The target was a DUF4178 domain-containing protein from Bacteroidota.

Target sequence: MENNMKEIRLGQGLGKLIFGMTRDQAKAILGAPSEKEKYSLSDDGDDTEAWHYDDLGLSLSFDQENEWKLTSIAVSSEDYKLEGEVLIGREMEEILDSISKKDWGEPEEDEEVAEESPEHRLLHIDEATLSLWFENGVLTELQWGPFYENESVKWPS

Starting minibinder sequence: SLEKYEGMSDEEIEEEVEKRLDRIEEYVEEFKEKKGDKPLNPFDFRFFLKVLKALYVLLYLAEKIGNEELVERAEELIDYVESKLSQ

Predicted starting complex, target first:
Amino acid sequence: MENNMKEIRLGQGLGKLIFGMTRDQAKAILGAPSEKEKYSLSDDGDDTEAWHYDDLGLSLSFDQENEWKLTSIAVSSEDYKLEGEVLIGREMEEILDSISKKDWGEPEEDEEVAEESPEHRLLHIDEATLSLWFENGVLTELQWGPFYENESVKWPS
Amino acid sequence: SLEKYEGMSDEEIEEEVEKRLDRIEEYVEEFKEKKGDKPLNPFDFRFFLKVLKALYVLLYLAEKIGNEELVERAEELIDYVESKLSQ
């Protein structure tokens, strides 16, 4: 039976990828990324590293704060499904309608993104650790991570 | 973010602001060399938003201690970062 590497699993991961994996474990599953990006603003141990798999429309993010473990997955391809639905490529109103039928929590918009660039909109559903990135009203990326319990990361097992 | 600077002398603030501006300037120069003509991807966009917020804190501190050189450096970086975010 084929592993469903195209199934988004909120709070858990994507196929064989599981939040809390090391960079070496993720590399063993996916191989080398097309590109790595490092983001560092201070010496306070809050760096992040993003791995991009361009052919897969997939990105992974690892946080220094969490011992460089996998804490975020982002997809930007119509190949990926969340609970049987393809969300990438849909308009914001359709996405909000689909979300209203789920028990994932209330979507909230990040006002700073739209203030800096009106073509970009970012919605969060914090209870599901889910972020939805829109460009010109169309969903182009969704990103999710592990759930939190009392401000602590709840790593899947 | 201003809580980090509470209790610092003007000289300590100046040293920290200069260190942070040096780091941001270095990142921006590398970004220009590698990706200057490309649209921001969502990860770059999110990081530039964080940089912009940090720059406004650094600008406020530079103004508060009266260091005109650091003010000008922060303002130049803010102009660049805002221009990229609005593309």
């Amino acid at each position: 039976m084929e592993n469903n590497m195209k199934e988004i699993r909120l709070g858990q991961g994507l196929g064989k990828l599981i939040f809390g994996m090391t960079r070496d474990q993720a590399k063993a599953i996916l191989g080398a990324p097309s590109e790595k990006e490092k983001y560092s603003l201070s010496d306070d141990g809050d760096d992040t590293e993003a791995w991009h798999y361009d052919d897969l429309g997939l990105s992974l993010s690892f946080d220094q704060e969490n011992e460089w473990k996998l804490t975020s997955i982002a997809v930007s391809s119509e190949d990926y499904k969340l609970e049987g639905e393809v969300l990438i490529g849909r308009e914001m109103e359709e996405i909000l309608d689909s979300i209203s039928k789920k028990d994932w929590g209330e979507p909230e918009e990040d006002e700073e993104v739209a203030e800096e660039s009106p073509e970009h909109r970012l919605l969060h559903i914090d209870e599901a650790t889910l972020s939805l990135w829109f460009e010109n009203g169309v969903l182009t990326e969704l990103q999710w991570g592990p759930f939190y319990e009392n401000e602590s990361v709840k790593w899947p097992s | 973010s201003l809580e980090k600077y509470e209790g610092m002398s003007d000289e300590e603030i100046e040293e920290e602001v200069e260190k942070r501006l040096d780091r941001i300037e270095e990142y921006v120069e590398e970004f220009k060399e590698k990706k200057g003509d490309k649209p921001l991807n969502p990860f770059d966009f999110r990081f530039f938003l964080k940089v912009l917020k940090a720059l406004y804190v650094l600008l406020y501190l530079a103004e508060k201690i009266g260091n005109e050189e650091l003010v000008e450096r922060a303002e130049e970086l803010i102009d660049y970062v805002e221009s990229k975010l609005s593309q």

Nothing here rests on a binding measurement; every structure and outcome is a prediction.

The first candidate carried the binder replacements Leu49→Phe/Leu85→His. Leu49, in helix 2, had rested against target Glu116, and the backbone of Leu85, in helix 3, had hydrogen-bonded to target Ser117. The candidate ranked far worse than the starting design, which remained the template. No reliable bound arrangement emerged, so the contacts offered no explanation.

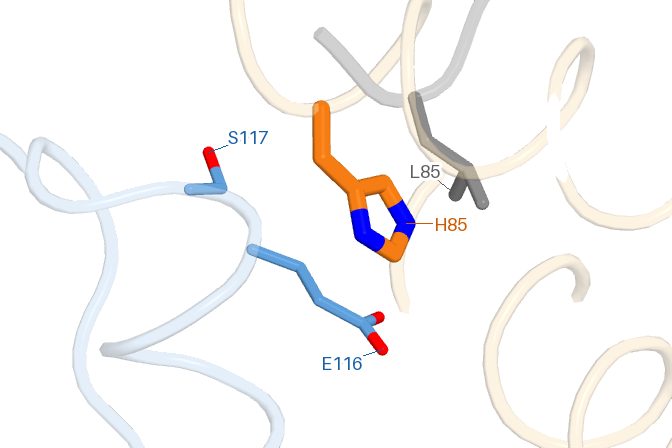
Leu85→His near target Glu116 and Ser117, with the old side chain in gray, the new one in orange and target residues in blue. In every panel, a dashed line is a polar contact in that particular model; the text follows the consensus of the predictions, so the two can differ.

In Phe47→Tyr/Ser86→Ala, the helix 2 phenylalanine had lain against target Tyr39, Ser40 and Leu41, while the helix 3 serine had only grazed target Glu116. Computed binding went down. Ala86 stayed peripheral, and Tyr47 hydrogen-bonded to the backbone of target Ser40, but both it and binder Ile24 lost target Leu41. The hydroxyl may have gained its partner at the expense of hydrophobic packing.

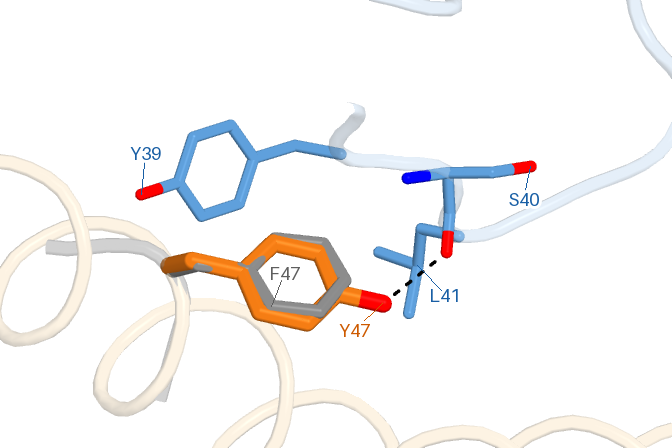
Phe47→Tyr beside target Tyr39, Ser40 and Leu41.

Tyr27→His/Leu49→Lys changed a helix 1 tyrosine that had brushed target Lys38 and Tyr39, along with the leucine on target Glu116. This pair was predicted to destabilize the complex. His27 settled against target Tyr39 and Lys49 formed a salt bridge with target Asp110, but binder Phe45 and Leu85 both lost target Ser117, which perhaps outweighed the gains.

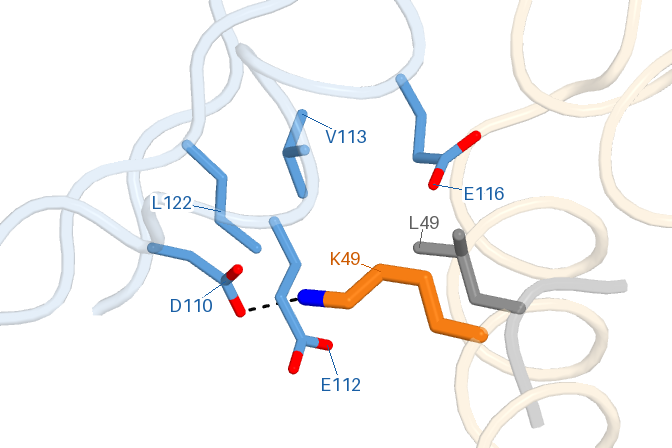
Leu49→Lys among target Asp110, Glu112, Val113, Glu116 and Leu122.

Phe43→Asn/Phe47→His put polar groups in place of two helix 2 rings. Phe43 had covered target Tyr39, Ala50, His52, Ser59 and Ala74, and Phe47 the target stretch from Tyr39 to Leu41. Computed binding fell sharply. The binder could not be placed with confidence, plausibly because too much nonpolar surface went at once.

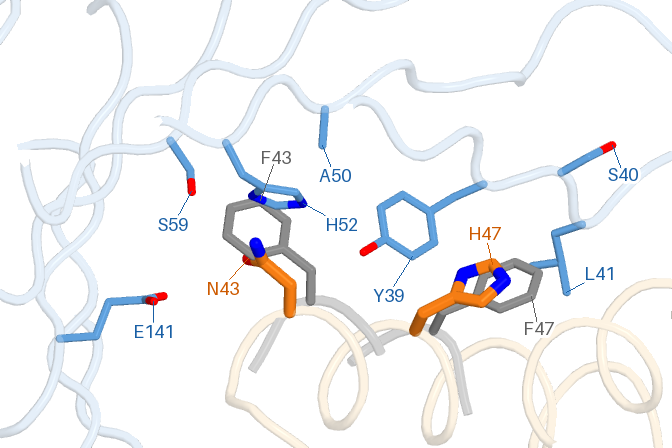
Phe43→Asn/Phe47→His with target Tyr39, Ser40, Leu41, His52 and Ser59.

Next came Asn41→Gln/Phe45→Met. The binder's loop asparagine had skimmed target Tyr39 and His52, whereas Phe45, in helix 2, had nestled among target Val113, Ser117, His120 and Trp133. The candidate ranked far below the template and gave no dependable model of the complex. Flexible methionine may have been a poor substitute for the ring, though neither replacement was tested alone.

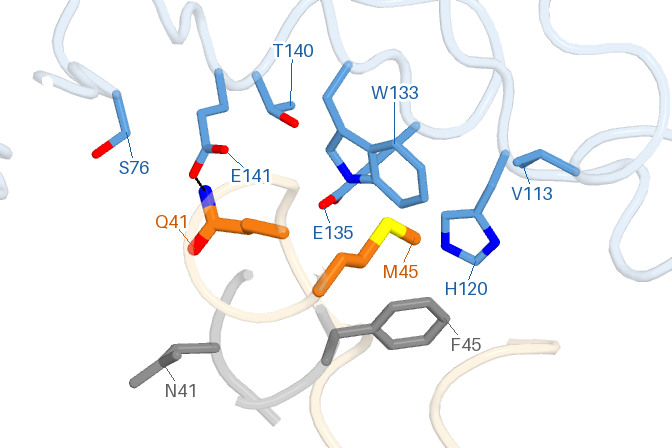
Asn41→Gln/Phe45→Met with target Val113, His120, Trp133 and Glu141.

Leu49→Gly removed the side chain that had leaned on target Glu116. Computed binding declined. Glycine made no lasting contact with the target, and its flexibility may also have loosened helix 2.

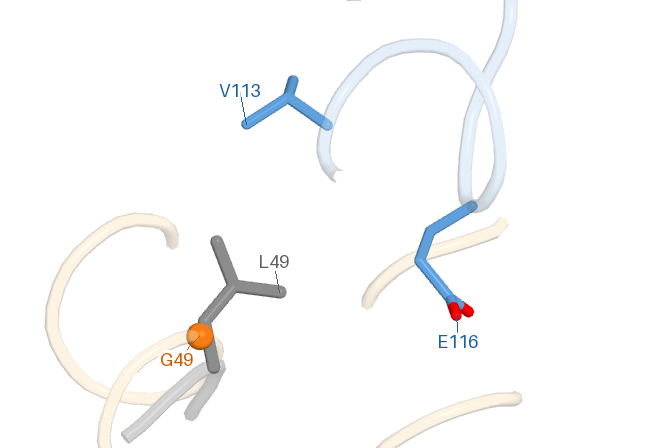
Leu49→Gly opposite target Val113 and Glu116.

Lys50→Ile/Val51→Trp altered neighbouring helix 2 residues, both at the fringe of target Leu41. The candidate ranked worse. Ile50 packed against that leucine and binder Leu49 gained target Val113, but Trp51 hardly reached target Ser40, and binder Ile24 and Ala54 both lost target Leu41. The added bulk probably disturbed the fit around this target loop.

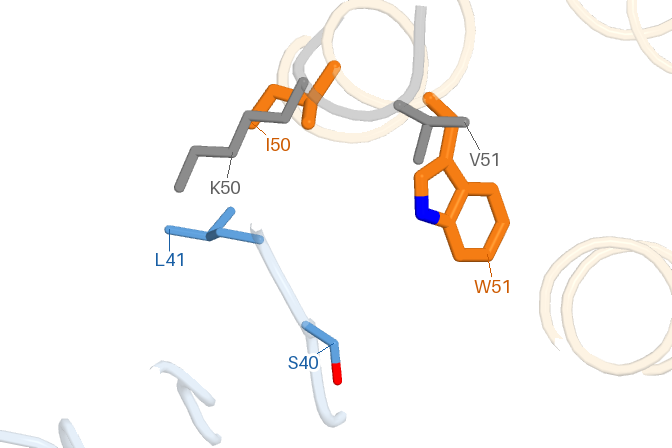
Lys50→Ile/Val51→Trp next to target Ser40 and Leu41.

Arg20→Met/Leu49→Phe replaced a helix 1 arginine in marginal contact with target Leu41 and Ser42, plus the leucine on target Glu116. Computed binding was essentially unchanged, and the template was kept. Phe49 spread across target Glu112, Val113 and Glu116, while binder Met20 and Lys50 gained target Leu41 as Ala54 lost it. Phenylalanine thus seemed tolerable at position 49, casting suspicion on Leu85→His in the first candidate.

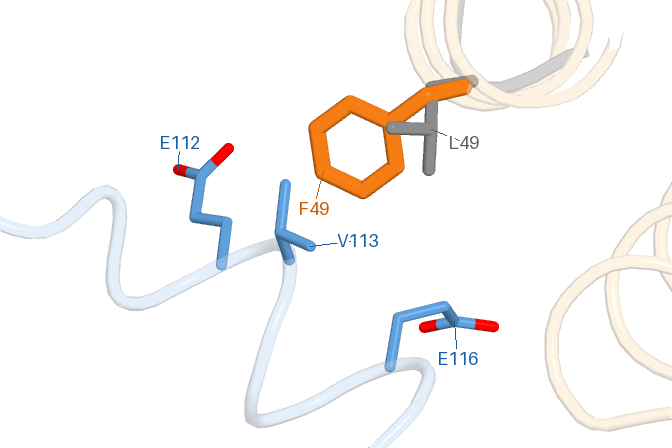
Leu49→Phe against target Glu112, Val113 and Glu116.

Arg46→Gln changed a helix 2 residue that had lain on target Trp133, with a salt bridge to target Glu141 and a hydrogen bond to target Gln143. The replacement was predicted to stabilize the complex, and this candidate became the template. Gln46 kept the tryptophan contact without either polar link in this model, and binder Lys34 gained packing on target Glu35. The contacts did not readily explain the gain, though a shorter side chain may have fitted more easily.

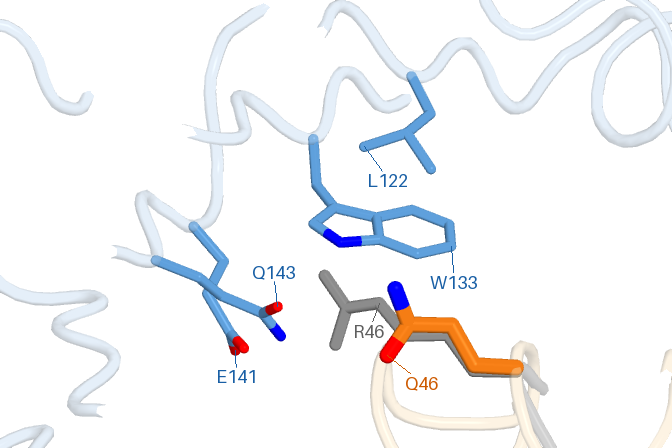
Arg46→Gln with target Leu122, Trp133, Glu141 and Gln143.

Lys34→Tyr/Leu52→Arg was built on that template. Lys34, in helix 1, had formed salt bridges with target Glu35 and Glu37 and a hydrogen bond to the backbone of target Lys36; Leu52, in helix 2, had just reached target Glu116. Computed binding dropped. Arg52 paired with that glutamate, but Tyr34 held no steady contact, suggesting that the new salt bridge could not repay the loss of the lysine's network.

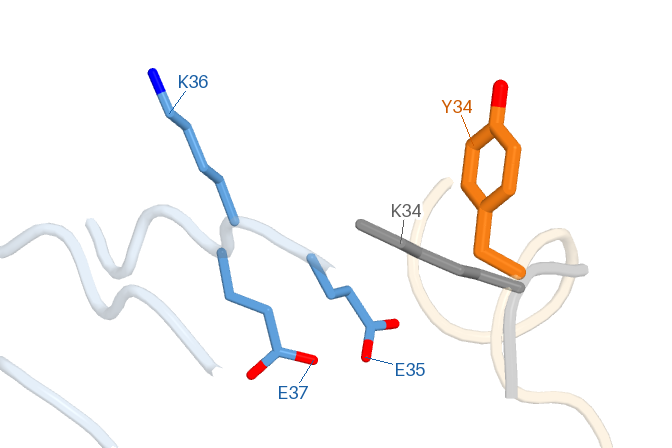
Lys34→Tyr near target Glu35, Lys36 and Glu37.

Gln46→Pro exchanged the glutamine resting on target Trp133. It was predicted to destabilize the complex severely, and no trustworthy binding mode was found. Proline lacks the amide hydrogen used in helical hydrogen bonding, so it probably distorted helix 2 between binder Phe45 and Phe47.

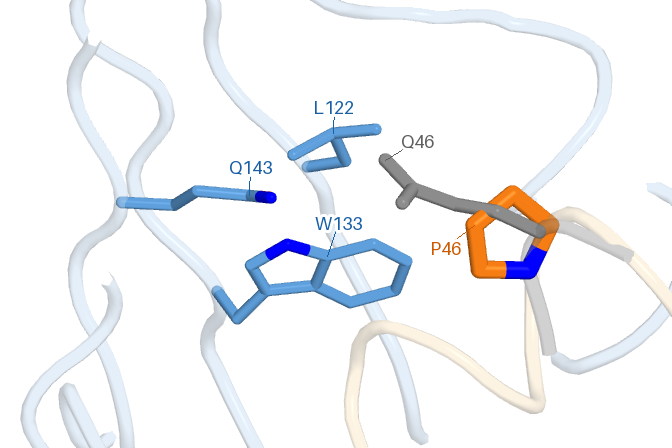
Gln46→Pro with target Leu122, Trp133 and Gln143.

Ala54→Asn enlarged a helix 2 residue touching target Leu41. The candidate ranked about level with the template and was not carried forward. Asn54 kept the leucine contact, so there seemed to be room for it, although binder Lys34 lost its packing on target Glu35 and its salt bridge to target Glu37.

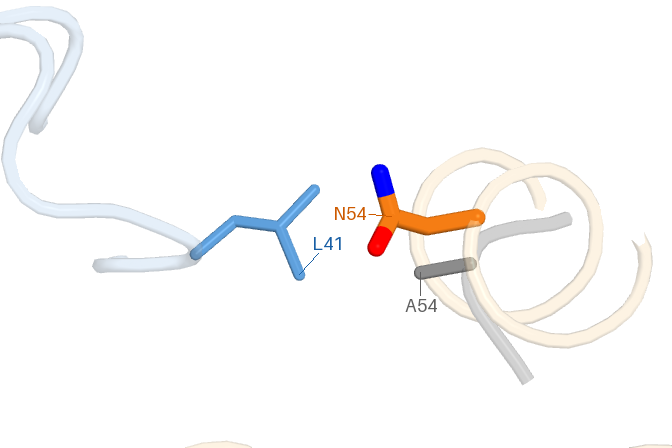
Ala54→Asn beside target Leu41.

Tyr27→Asp put a carboxylate where the ring had lightly met target Lys38 and Tyr39. Computed binding went down. Asp27 only grazed target Ser40, and binder Arg23 slipped off target Leu41. A short, negative side chain was probably ill suited to so acidic a target.

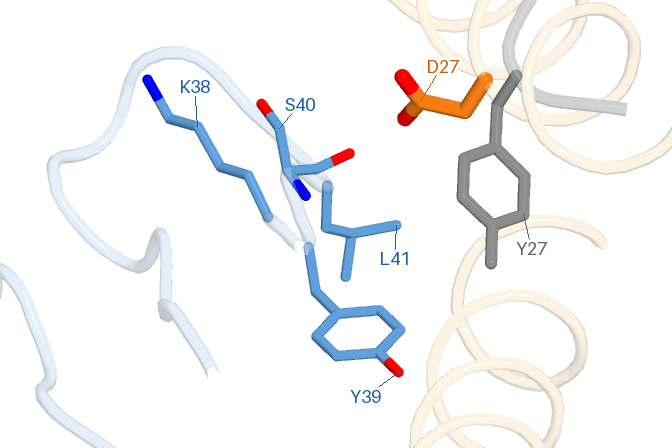
Tyr27→Asp alongside target Lys38, Tyr39, Ser40 and Leu41.

Arg23→His/Asp44→Gln involved helices 1 and 2. Arg23 had engaged the target loop from Ser40 to Asp43, including a salt bridge to the aspartate, while binder Asp44 had hydrogen-bonded to target Tyr39 close to the like charge of target Glu37. The candidate ranked better and took over as the template. His23 lay along the same loop, hydrogen-bonding to target Ser40 and the Ser42 backbone. Gln44 rested on target Tyr39 and hydrogen-bonded to target Glu37, and binder Lys35 and Val51 gained target Glu35 and Leu41, respectively. Relief of charge repulsion and a closer loop fit were both plausible causes, but could not be separated.

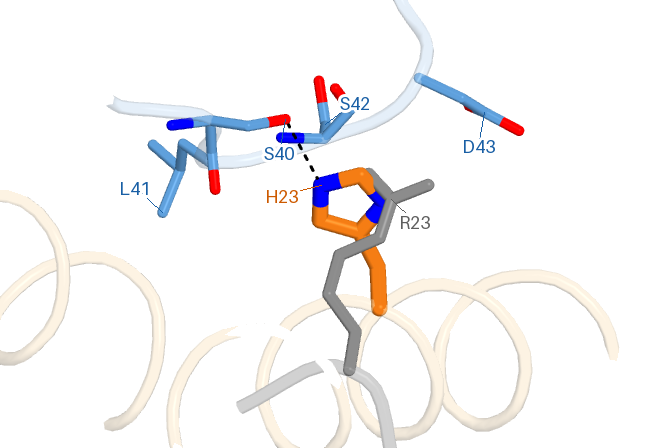
Arg23→His along target Ser40, Leu41, Ser42 and Asp43.

Phe47→Tyr was then tried alone, at the ring contacting target Tyr39, Ser40 and Leu41. Computed binding fell steeply. Tyr47 kept those partners and again bonded to the target Ser40 backbone, but binder Ile24 lost target Leu41, binder His23 its bond to target Ser42, and binder Arg20 its salt bridge to target Asp44. One hydroxyl was apparently enough to unsettle helix 1 on the loop.

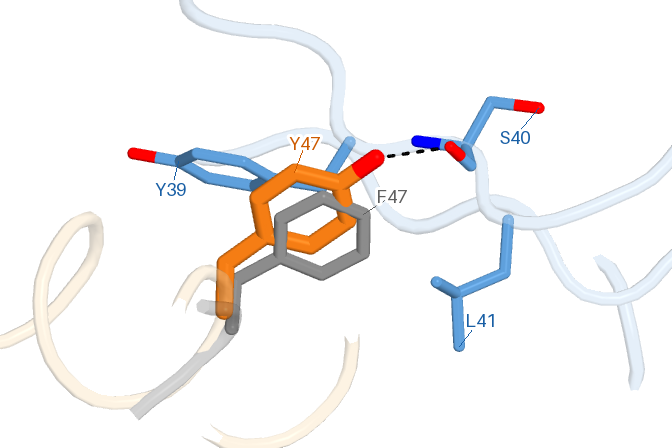
Phe47→Tyr with target Tyr39, Ser40 and Leu41.

Phe43→Arg/Glu82→Lys changed the ring lying over target Tyr39, Ala50, His52, Ser59 and Ala74, and a helix 3 glutamate close to target Glu116. Computed binding went up, and both replacements passed into the template. Arg43 stayed on target Tyr39, hydrogen-bonded to target Ser59 and formed a salt bridge with target Glu141. Lys82 paired with target Glu116, although binder Lys35 lost its bridge to target Glu37. Better charge complementarity was the likely reason, with each replacement's share unknown.

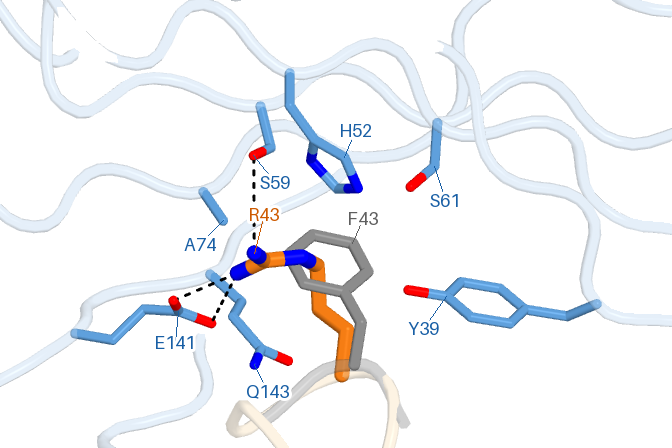
Phe43→Arg among target Tyr39, His52, Ser59, Ala74 and Glu141.

Arg43→Ile/Phe47→Tyr replaced the arginine linking target Tyr39, Ser59 and Glu141, and the phenylalanine on target Tyr39, Ser40 and Leu41. The candidate ranked far worse. Ile43 retained only the target tyrosine, Tyr47 bonded to the loop backbone, and binder Ile24 once more lost target Leu41. Tyr47 could have accounted for much of the drop, leaving the cost of isoleucine uncertain.

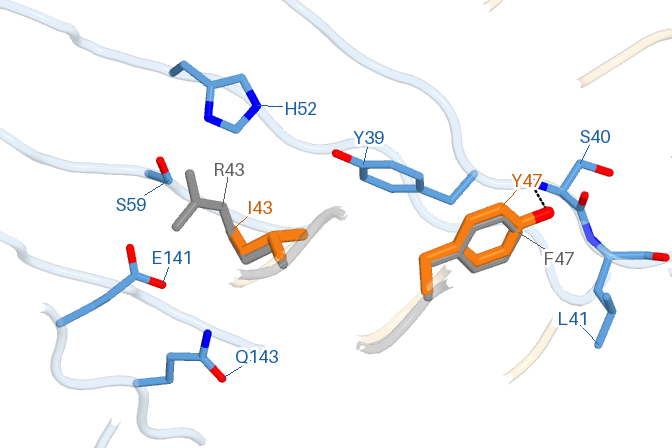
Arg43→Ile/Phe47→Tyr with target Tyr39, Ser40, Leu41, Ser59 and Glu141.

Gln44→Phe swapped the side chain that had hydrogen-bonded to target Glu37 and lain against both it and target Tyr39. It was predicted to destabilize the complex greatly. Phe44 kept the packing without the hydrogen bond, binder Arg43 shifted from target Tyr39 to target His52 and Asp54, and binder Pro42 lost target Trp133 and Glu141. The ring seemed to displace the start of helix 2.

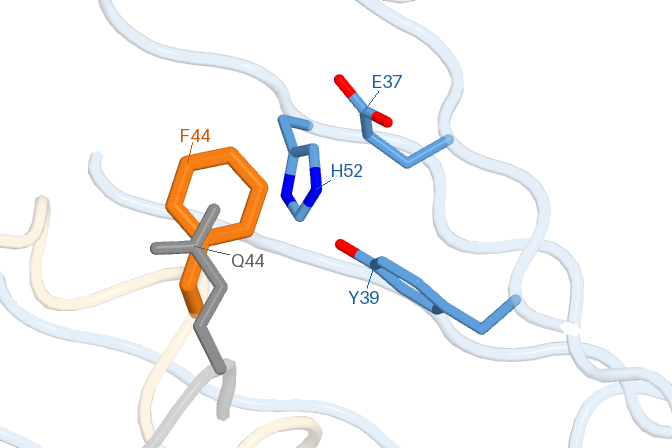
Gln44→Phe near target Glu37, Tyr39 and His52.

The best design overall carried Arg23→His/Phe43→Arg/Asp44→Gln/Arg46→Gln/Glu82→Lys. It ranked far better than the start, and its interface was predicted with confidence.

Final sequence: SLEKYEGMSDEEIEEEVEKRLDHIEEYVEEFKEKKGDKPLNPRQFQFFLKVLKALYVLLYLAEKIGNEELVERAEELIDYVKSKLSQ

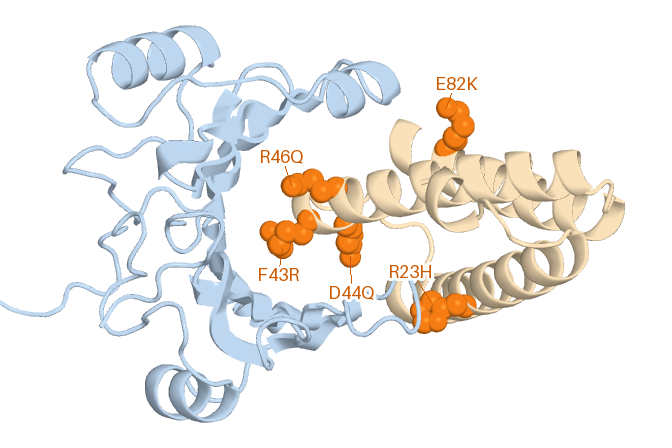
The final complex, with the target in pale blue, the binder in pale orange and side chains that differ from the start as orange spheres.

The predictions favored a binder whose helix 2 carried the interface through nonpolar contacts: Pro42 and Phe45 on target Trp133, Leu49 or a similarly hydrophobic residue by target Val113, and Phe47 joining Ile24, Val51 and Ala54 around target Leu41. Glutamine was preferred to arginine at binder position 46, and in the final model it touched target Leu122 and hydrogen-bonded to target Gln143.

Around this core, they favored side chains suited to an acidic surface, with binder Arg43 facing target Glu141, Lys82 facing target Glu116, neutral Gln44 beside target Glu37, His23 along the target loop, and a helix 1 lysine near target Glu35, though much of that evidence came from paired replacements. They disfavored tyrosine at binder position 47, proline at 46 and phenylalanine at 44 strongly, and glycine at 49 and aspartate at 27 more moderately. New contacts brought no predicted benefit when they came at the cost of binder Ile24's packing on target Leu41.